# Antibody Fv variants against a bacterial DUF4926 domain-containing protein

Target, a bacterial DUF4926 domain-containing protein: MNTECSQSSHFALCLNNEGYKASLEIGKLYRVIADEQATTHGLIRIVDESGEDYAFSVDRFYPIQLPQTIEAVLLTAS

Starting Fv (heavy chain HC and light chain LC, each numbered sequentially): VH: QVQLVQSGAEVKKPGASVKVSCKASGYNSDVVFINWVRQAPGQGLEWMGEIFSLLDLTYYDEKFQGRVTMTRDTSISTAYMELSRLRSDDTAVYYCARLILIDGILHAYWGQGTTVTVSS VL: DIQMTQSPSFLSASVGDRVTITCRASQSIIIMLAWYQQKPEKAPKRLIYKATSLDSGVPSRFSGSGSGTEFTLTISSLQPEDFATYYCQQFLRLPRTFGQGTKLEIK

In silico complex, binder last:
Amino acid sequence: MNTECSQSSHFALCLNNEGYKASLEIGKLYRVIADEQATTHGLIRIVDESGEDYAFSVDRFYPIQLPQTIEAVLLTAS
Amino acid sequence: QVQLVQSGAEVKKPGASVKVSCKASGYNSDVVFINWVRQAPGQGLEWMGEIFSLLDLTYYDEKFQGRVTMTRDTSISTAYMELSRLRSDDTAVYYCARLILIDGILHAYWGQGTTVTVSS
Amino acid sequence: DIQMTQSPSFLSASVGDRVTITCRASQSIIIMLAWYQQKPEKAPKRLIYKATSLDSGVPSRFSGSGSGTEFTLTISSLQPEDFATYYCQQFLRLPRTFGQGTKLEIK
């Protein structure tokens, strides 16, 4: 599985949590919810620490591609 | 000070393998992307693959799939890139690069490069 | 794979000139683009990440702009030490592809 990965990203790494320290932790992976409207405005929709989804500035995150087996575990463990 | 030091130049014959090392010092972080990038003489930069340290996941460019292995030994802060079945067009400078998360910023650090020459 | 195309491939300019280098992605990379400078016989050095964020220690005459598929690196007043090759790299998706490079020569 280390040779094939999904071309879509369902997770992002938080780099910056200024103003949102209760919602986001630096260095933690968060689930991404597809949201085309958010993307066109420079935003990314994230399931934060509350378990709810919100749109944040895309510049707070680094996109992560995970193997499908690891993604499946993370998506079902919520 | 973060510093990446790579192993010395290598001269290899076609069909051989080469293993380049890259030792890091001056910082510890659990969130590191360890990249390998090569540059053939007179050519541009070519991304080869990366290790994502947090989950120990490795990704290779398809061009190198089946010939490249990227590993690391965390006890000595060293990453390795091994390229097998070498051919003359693998002659290049091989760089390691690390993106390291420090105080909310993903900083980029580069090794000095390792020249690998493949000739018969 | 996302293809990154730089223009021009070669650029000649005088000290003091305003210089722009363009990078285009084959599909949207949002703002996930970095700019690198490489001098002969040296490792690349990152100048800008996430399209516009200047790395520490990089002179303020360097700036980045753009989003989506088109990005620009600008040097507002060219200095002799800016003679180098410049690369863009997208990091939205794997593989993290580089542009082919722009060689900047000082007249």

None of these binders was made or tested, so all structures and binding effects are predictions.

## LC R93S and LC L94N

Predicted binding held with LC R93S and LC L94N, neighbouring substitutions in CDR-L3. LC R93 had packed against target Q7 and hydrogen-bonded to its backbone, while LC L94 had rested on target Q65 and made a backbone hydrogen bond to it. Both new residues only grazed target Q65. LC R96 gained packing on target Y62 and a hydrogen bond to the backbone of target P63, which may have offset the losses. The starting design remained the baseline.

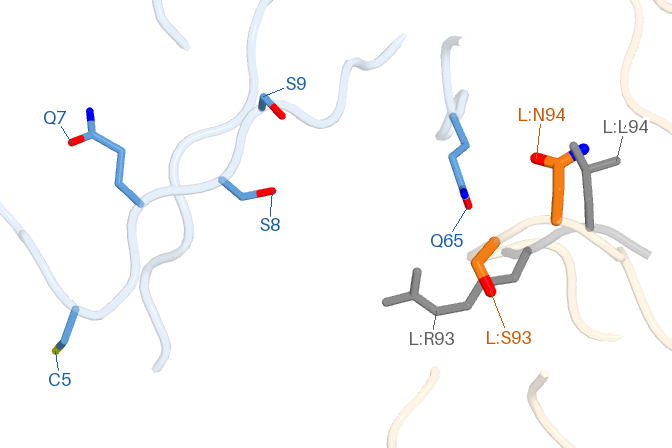
LC R93S and LC L94N near target Q7 and Q65, with old side chains in gray, new ones in orange and target residues in blue. Each close-up shows one of several predicted models, with close polar atoms joined by dashes; a bond that most other predictions lack is treated as absent in the text.

## HC L101Y

The HC L101Y mutant was predicted to bind the target worse. The leucine, in CDR-H3, had lightly touched target L15, I26 and G27. The tyrosine could not be placed with confidence, so its contacts offered no explanation. A larger ring with a polar tip may have fitted poorly beside this nonpolar patch. The leucine was kept.

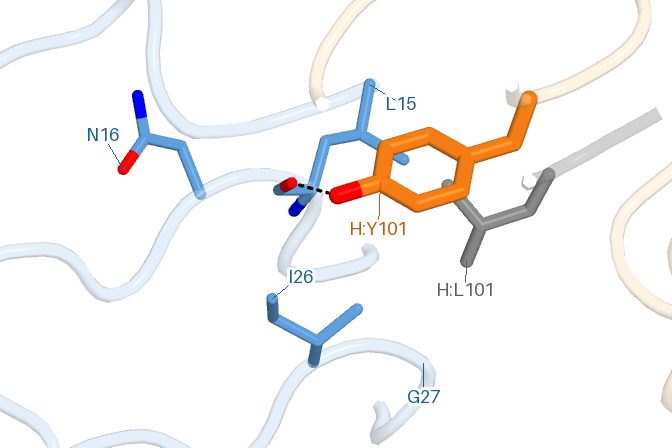
HC L101Y beside target L15, N16, I26 and G27.

## LC R93S

When LC R93S was introduced alone, modelled binding stayed about the same. The hydrogen bond and packing with target Q7 again gave way to a glancing contact with target Q65, and HC Y59 picked up packing on target P67. The arginine's hold on the target's N-terminal region therefore seemed dispensable. The baseline did not change.

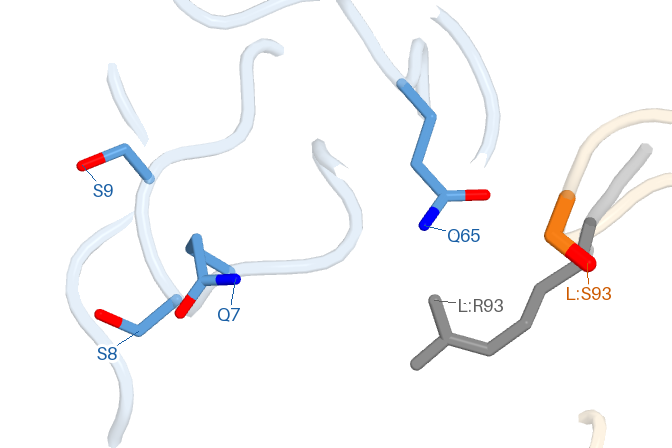
LC R93S with target Q7, S8, S9 and Q65.

## LC M32Y

With LC M32Y in place, the target was predicted to be held more tightly. The methionine, in CDR-L1, had packed against target P63. Tyrosine kept that contact and added hydrogen bonds to the backbone of target V58 and F61, while HC Y59 gained packing on target P67. Aromatic rings sit well against proline and are less flexible than methionine, so the gain could have come from the ring as readily as from its hydroxyl. This mutant became the baseline.

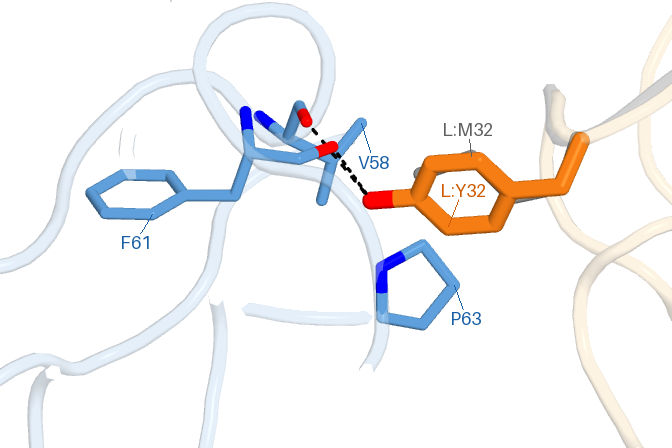
LC M32Y with target V58, F61 and P63.

## LC L92I

Computed binding with LC L92I was about level with the baseline. The CDR-L3 leucine had lain against target P63, whereas isoleucine, which branches closer to the backbone, only brushed it. Loosening this contact had no evident cost, suggesting that it contributed little. The substitution was not carried forward.

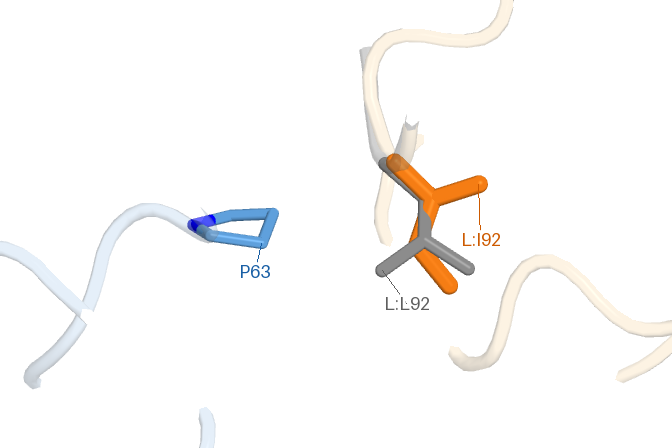
LC L92I next to target P63.

## LC F91E and LC R96H

The mutant combining LC F91E and LC R96H, both in CDR-L3, was predicted to bind better. LC E91 packed against target Y62 as the phenylalanine had. LC R96 had skimmed target Y62 and P63, and the histidine skimmed only the former. Elsewhere, HC L106 gained packing on target L15 and LC Y32 on target V58, while HC Y59 lost its hydrogen bond to the backbone of target Q65 and its packing on target P67.

The interface may have settled differently around target Y62, but neither substitution was tried alone, so neither could be given the credit. Both entered the baseline.

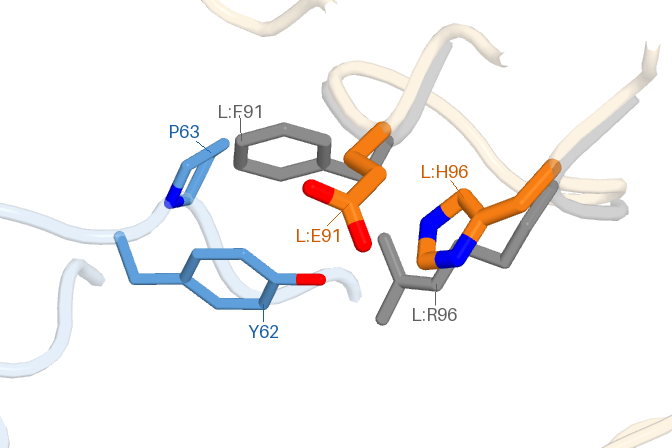
LC F91E and LC R96H with target Y62 and P63.

## HC T58R

When HC T58R was introduced, predicted binding stayed about where it was. Neither threonine nor arginine made a lasting contact with the target from this CDR-H2 position, which probably explained why the extra length and positive charge made no clear difference. The threonine stayed.

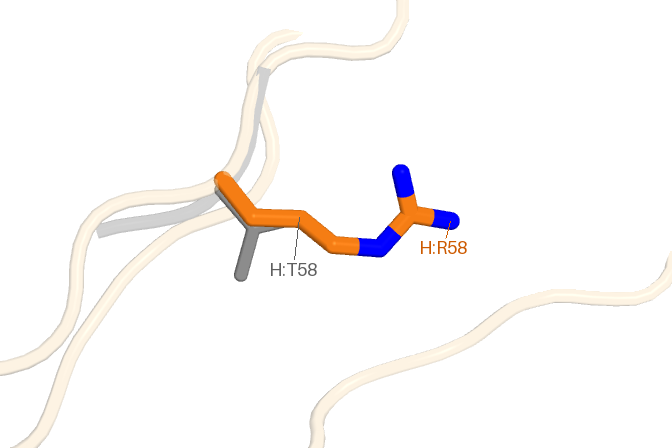
HC T58R, with no target residue close enough to be drawn.

## LC R93N

With LC R93N, the target was expected to be held about equally tightly. In this baseline LC R93 only grazed target S9 and Q65, and asparagine retained just the faint contact with the latter. LC Y32 also lost its packing on target V58. The arginine apparently had little to give up, and the baseline was unchanged.

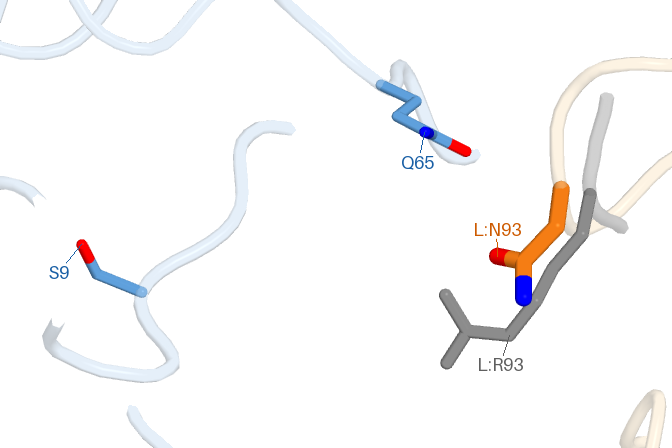
LC R93N near target S9 and Q65.

## LC R93S on the updated baseline

Modelled binding held with LC R93S, this time alongside LC M32Y, F91E and R96H. Serine lost the arginine's light touch on target S9 and still brushed target Q65. Together with the asparagine result, this suggested that the position needed neither a long side chain nor a positive charge. The serine was not retained.

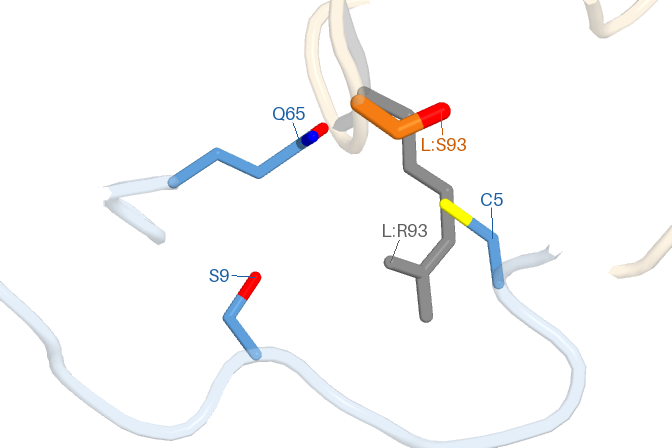
LC R93S with target C5, S9 and Q65.

## HC L55T

The HC L55T mutant was predicted to bind about as well as the baseline. The CDR-H2 leucine had packed against target L29, while the shorter threonine only just reached target L29 and L66. HC F52 gained packing on target L29, perhaps covering for the leucine. LC E91 also gained a hydrogen bond to target Y62, and HC L101 lost its packing on target L15. These changes appeared to balance, and the leucine was kept.

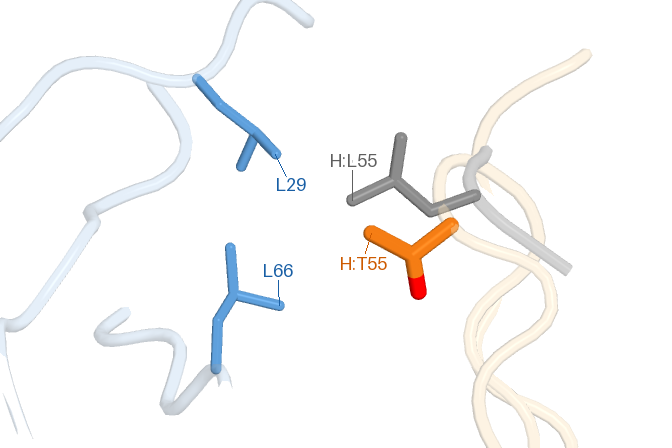
HC L55T beside target L29 and L66.

## HC L57H

Introducing HC L57H left computed binding about the same. Histidine lay against target P67 and I70 just as the CDR-H2 leucine had, and HC F52 gained packing on target L29. A more polar ring seemed able to cover this nonpolar surface without offering any advantage. The baseline stood.

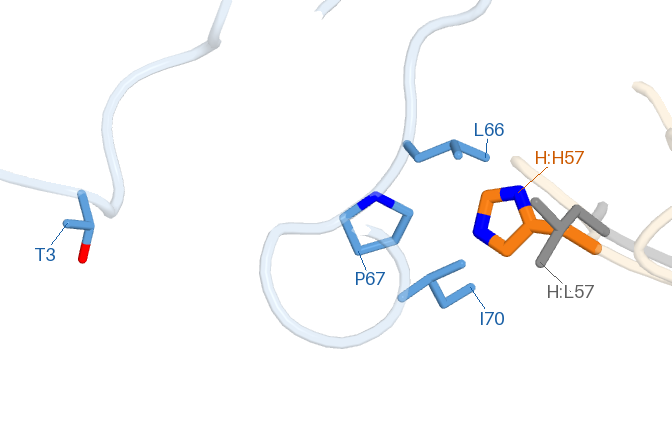
HC L57H with target L66, P67 and I70.

## LC Y32F

With LC Y32F, the predicted hold on the target was about as tight as before. Removing the hydroxyl eliminated the hydrogen bonds to the backbone of target V58 and F61, but the ring still packed against target V58 and P63. This implied that aromatic packing, more than hydrogen bonding, lay behind the earlier gain over methionine. Tyrosine remained in the baseline.

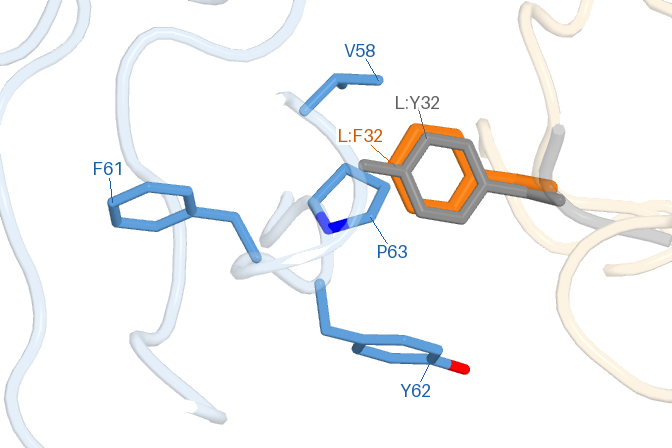
LC Y32F with target V58, F61, Y62 and P63.

## HC L54W

Predicted binding worsened with HC L54W. In the baseline, this CDR-H2 leucine made light contact with target L13, G27 and L29. Tryptophan, despite its size, grazed only target G27, and LC Y32 lost its packing on target V58. The rigid indole may have been too bulky to settle where the leucine sat. The substitution was dropped.

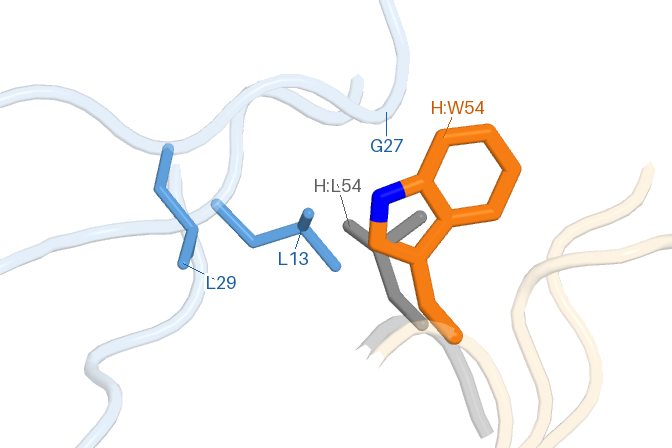
HC L54W near target L13, G27 and L29.

## LC Y32W

The LC Y32W mutant bound about the same in the predictions. Tryptophan gave up the tyrosine's hydrogen bonds to the target backbone but spread its packing across target V58, F61, Y62 and P63. LC E91 gained a hydrogen bond to target Y62, while packing was lost between HC V31 and target L13 and between LC I31 and target D59. The similar results for tyrosine, phenylalanine and tryptophan again pointed to the ring as the useful feature. The baseline kept tyrosine.

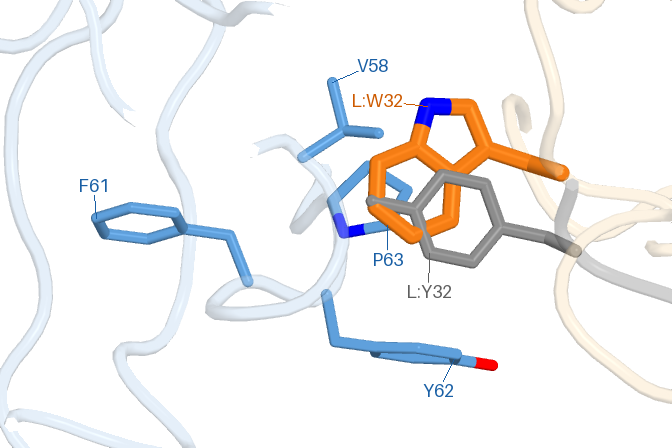
LC Y32W with target V58, F61, Y62 and P63.

## LC L92S

When LC L92S was introduced, predicted binding improved. Serine only brushed target P63, where the leucine had packed, and LC Y32 gained packing on target F61. Isoleucine had loosened the same proline contact without benefit, so that loss alone did not explain the result. One possibility was that a small residue in CDR-L3 left the CDR-L1 tyrosine more room to settle against the target. This mutant became the baseline.

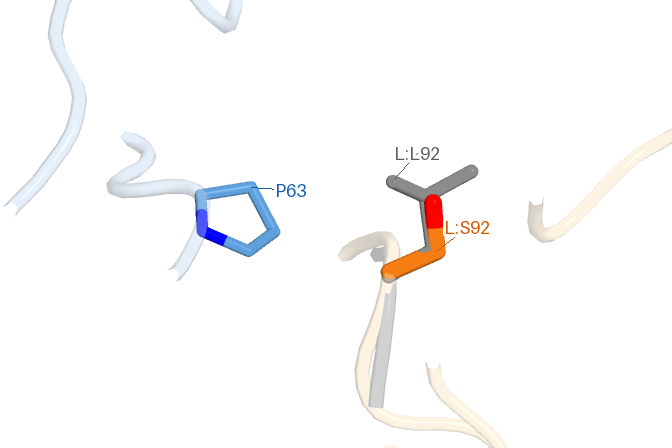
LC L92S next to target P63.

## LC I30S

With LC I30S, the target was expected to be held about as tightly as by the baseline. The CDR-L1 isoleucine had rested on target V58, a helical residue that serine hardly reached. LC I31 and LC Y32 also packed against that valine, which may have made the contact redundant. The isoleucine was retained.

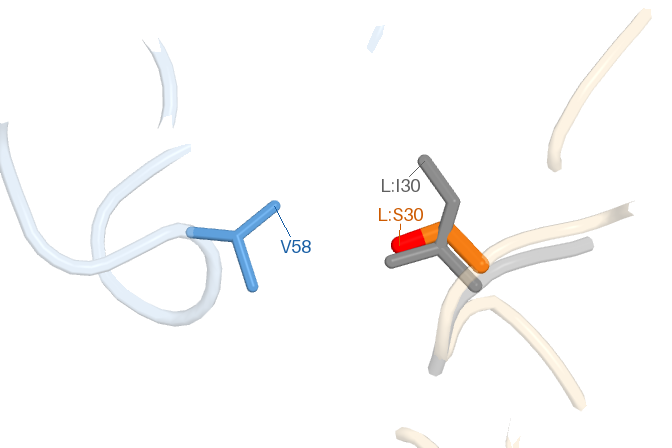
LC I30S beside target V58.

## HC F52V and LC E91Q

Predicted binding with HC F52V and LC E91Q was far worse. In CDR-H2, HC F52 had packed against target I64, whereas valine made no stable contact. In CDR-L3, glutamine packed against target Y62 as the glutamate had. HC V31 lost its packing on target L13, and HC Y59 gained a hydrogen bond to the backbone of target Q65.

Losing the aromatic cover over target I64 was a plausible cause, but the substitutions were not separated, and removing the charge at LC 91 could also have mattered. Neither was carried forward.

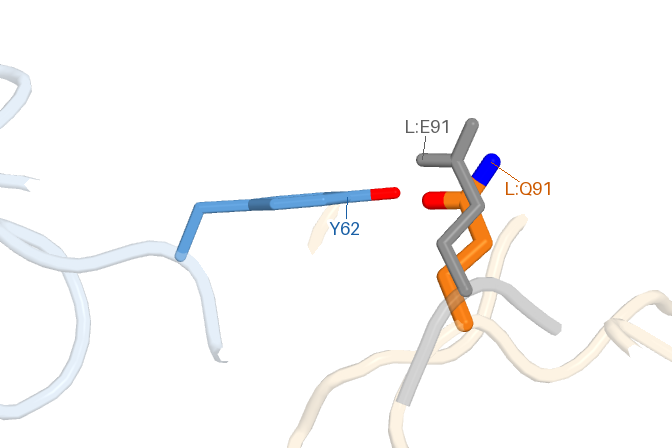
LC E91Q next to target Y62.

## HC L57W

The HC L57W mutant was predicted to bind about the same as the baseline. Tryptophan preserved the leucine's packing on target P67 and I70 and extended it to target C5. HC Y59 also gained packing on target C5, as did HC L54 on target L29. Against this, HC L101 no longer packed against target L15, nor LC Y32 against target V58. The position seemed to have room for a large ring, though with no net benefit, and the leucine stayed.

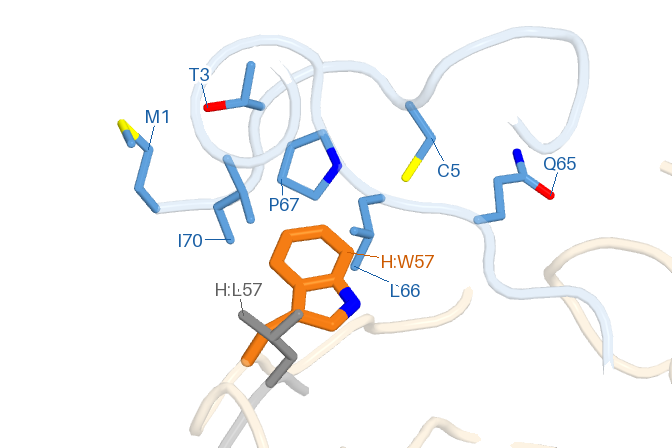
HC L57W with target C5, P67 and I70.

## Final design: LC M32Y, F91E, L92S and R96H

The best design overall carried LC M32Y, F91E, L92S and R96H, with the HC unchanged. It was predicted to bind far better than the starting design, and its interface was modelled with moderate confidence.

Final sequence: VH: QVQLVQSGAEVKKPGASVKVSCKASGYNSDVVFINWVRQAPGQGLEWMGEIFSLLDLTYYDEKFQGRVTMTRDTSISTAYMELSRLRSDDTAVYYCARLILIDGILHAYWGQGTTVTVSS VL: DIQMTQSPSFLSASVGDRVTITCRASQSIIIYLAWYQQKPEKAPKRLIYKATSLDSGVPSRFSGSGSGTEFTLTISSLQPEDFATYYCQQESRLPHTFGQGTKLEIK

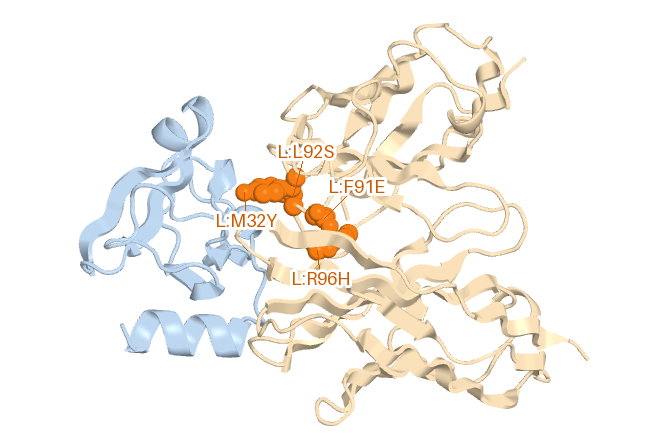
The whole final complex, with the target in pale blue, the binder in pale orange and the side chains that differ from the start as orange spheres.

## What the predictions favored

The predictions favored a largely nonpolar HC surface. HC V31 and F33 covered target L13, HC F33 and L106 met target Y62, and HC F33 and F52 lay against target I64. Leucines extended the patch, with HC L55 on target L29 and L66, HC L57 on target P67 and I70, and HC L101 on target L15 and I26.

On the LC, the clearest preference was for an aromatic ring at position 32, against target V58 and P63, with or without hydrogen bonds. A small serine was favored over leucine at LC 92, and LC E91 and H96 were favored as a pair beside target Y62. LC K50 and L94 supplied hydrogen bonds to target D59 and Q65, respectively, although the former was never varied and the latter was replaced without evident cost in a double mutant. LC 30 and 93 and HC 55, 57 and 58 tolerated the substitutions tried.

The changes to avoid, on these predictions, were the bulky aromatic replacements HC L54W and HC L101Y and, above all, the combination of HC F52V with LC E91Q.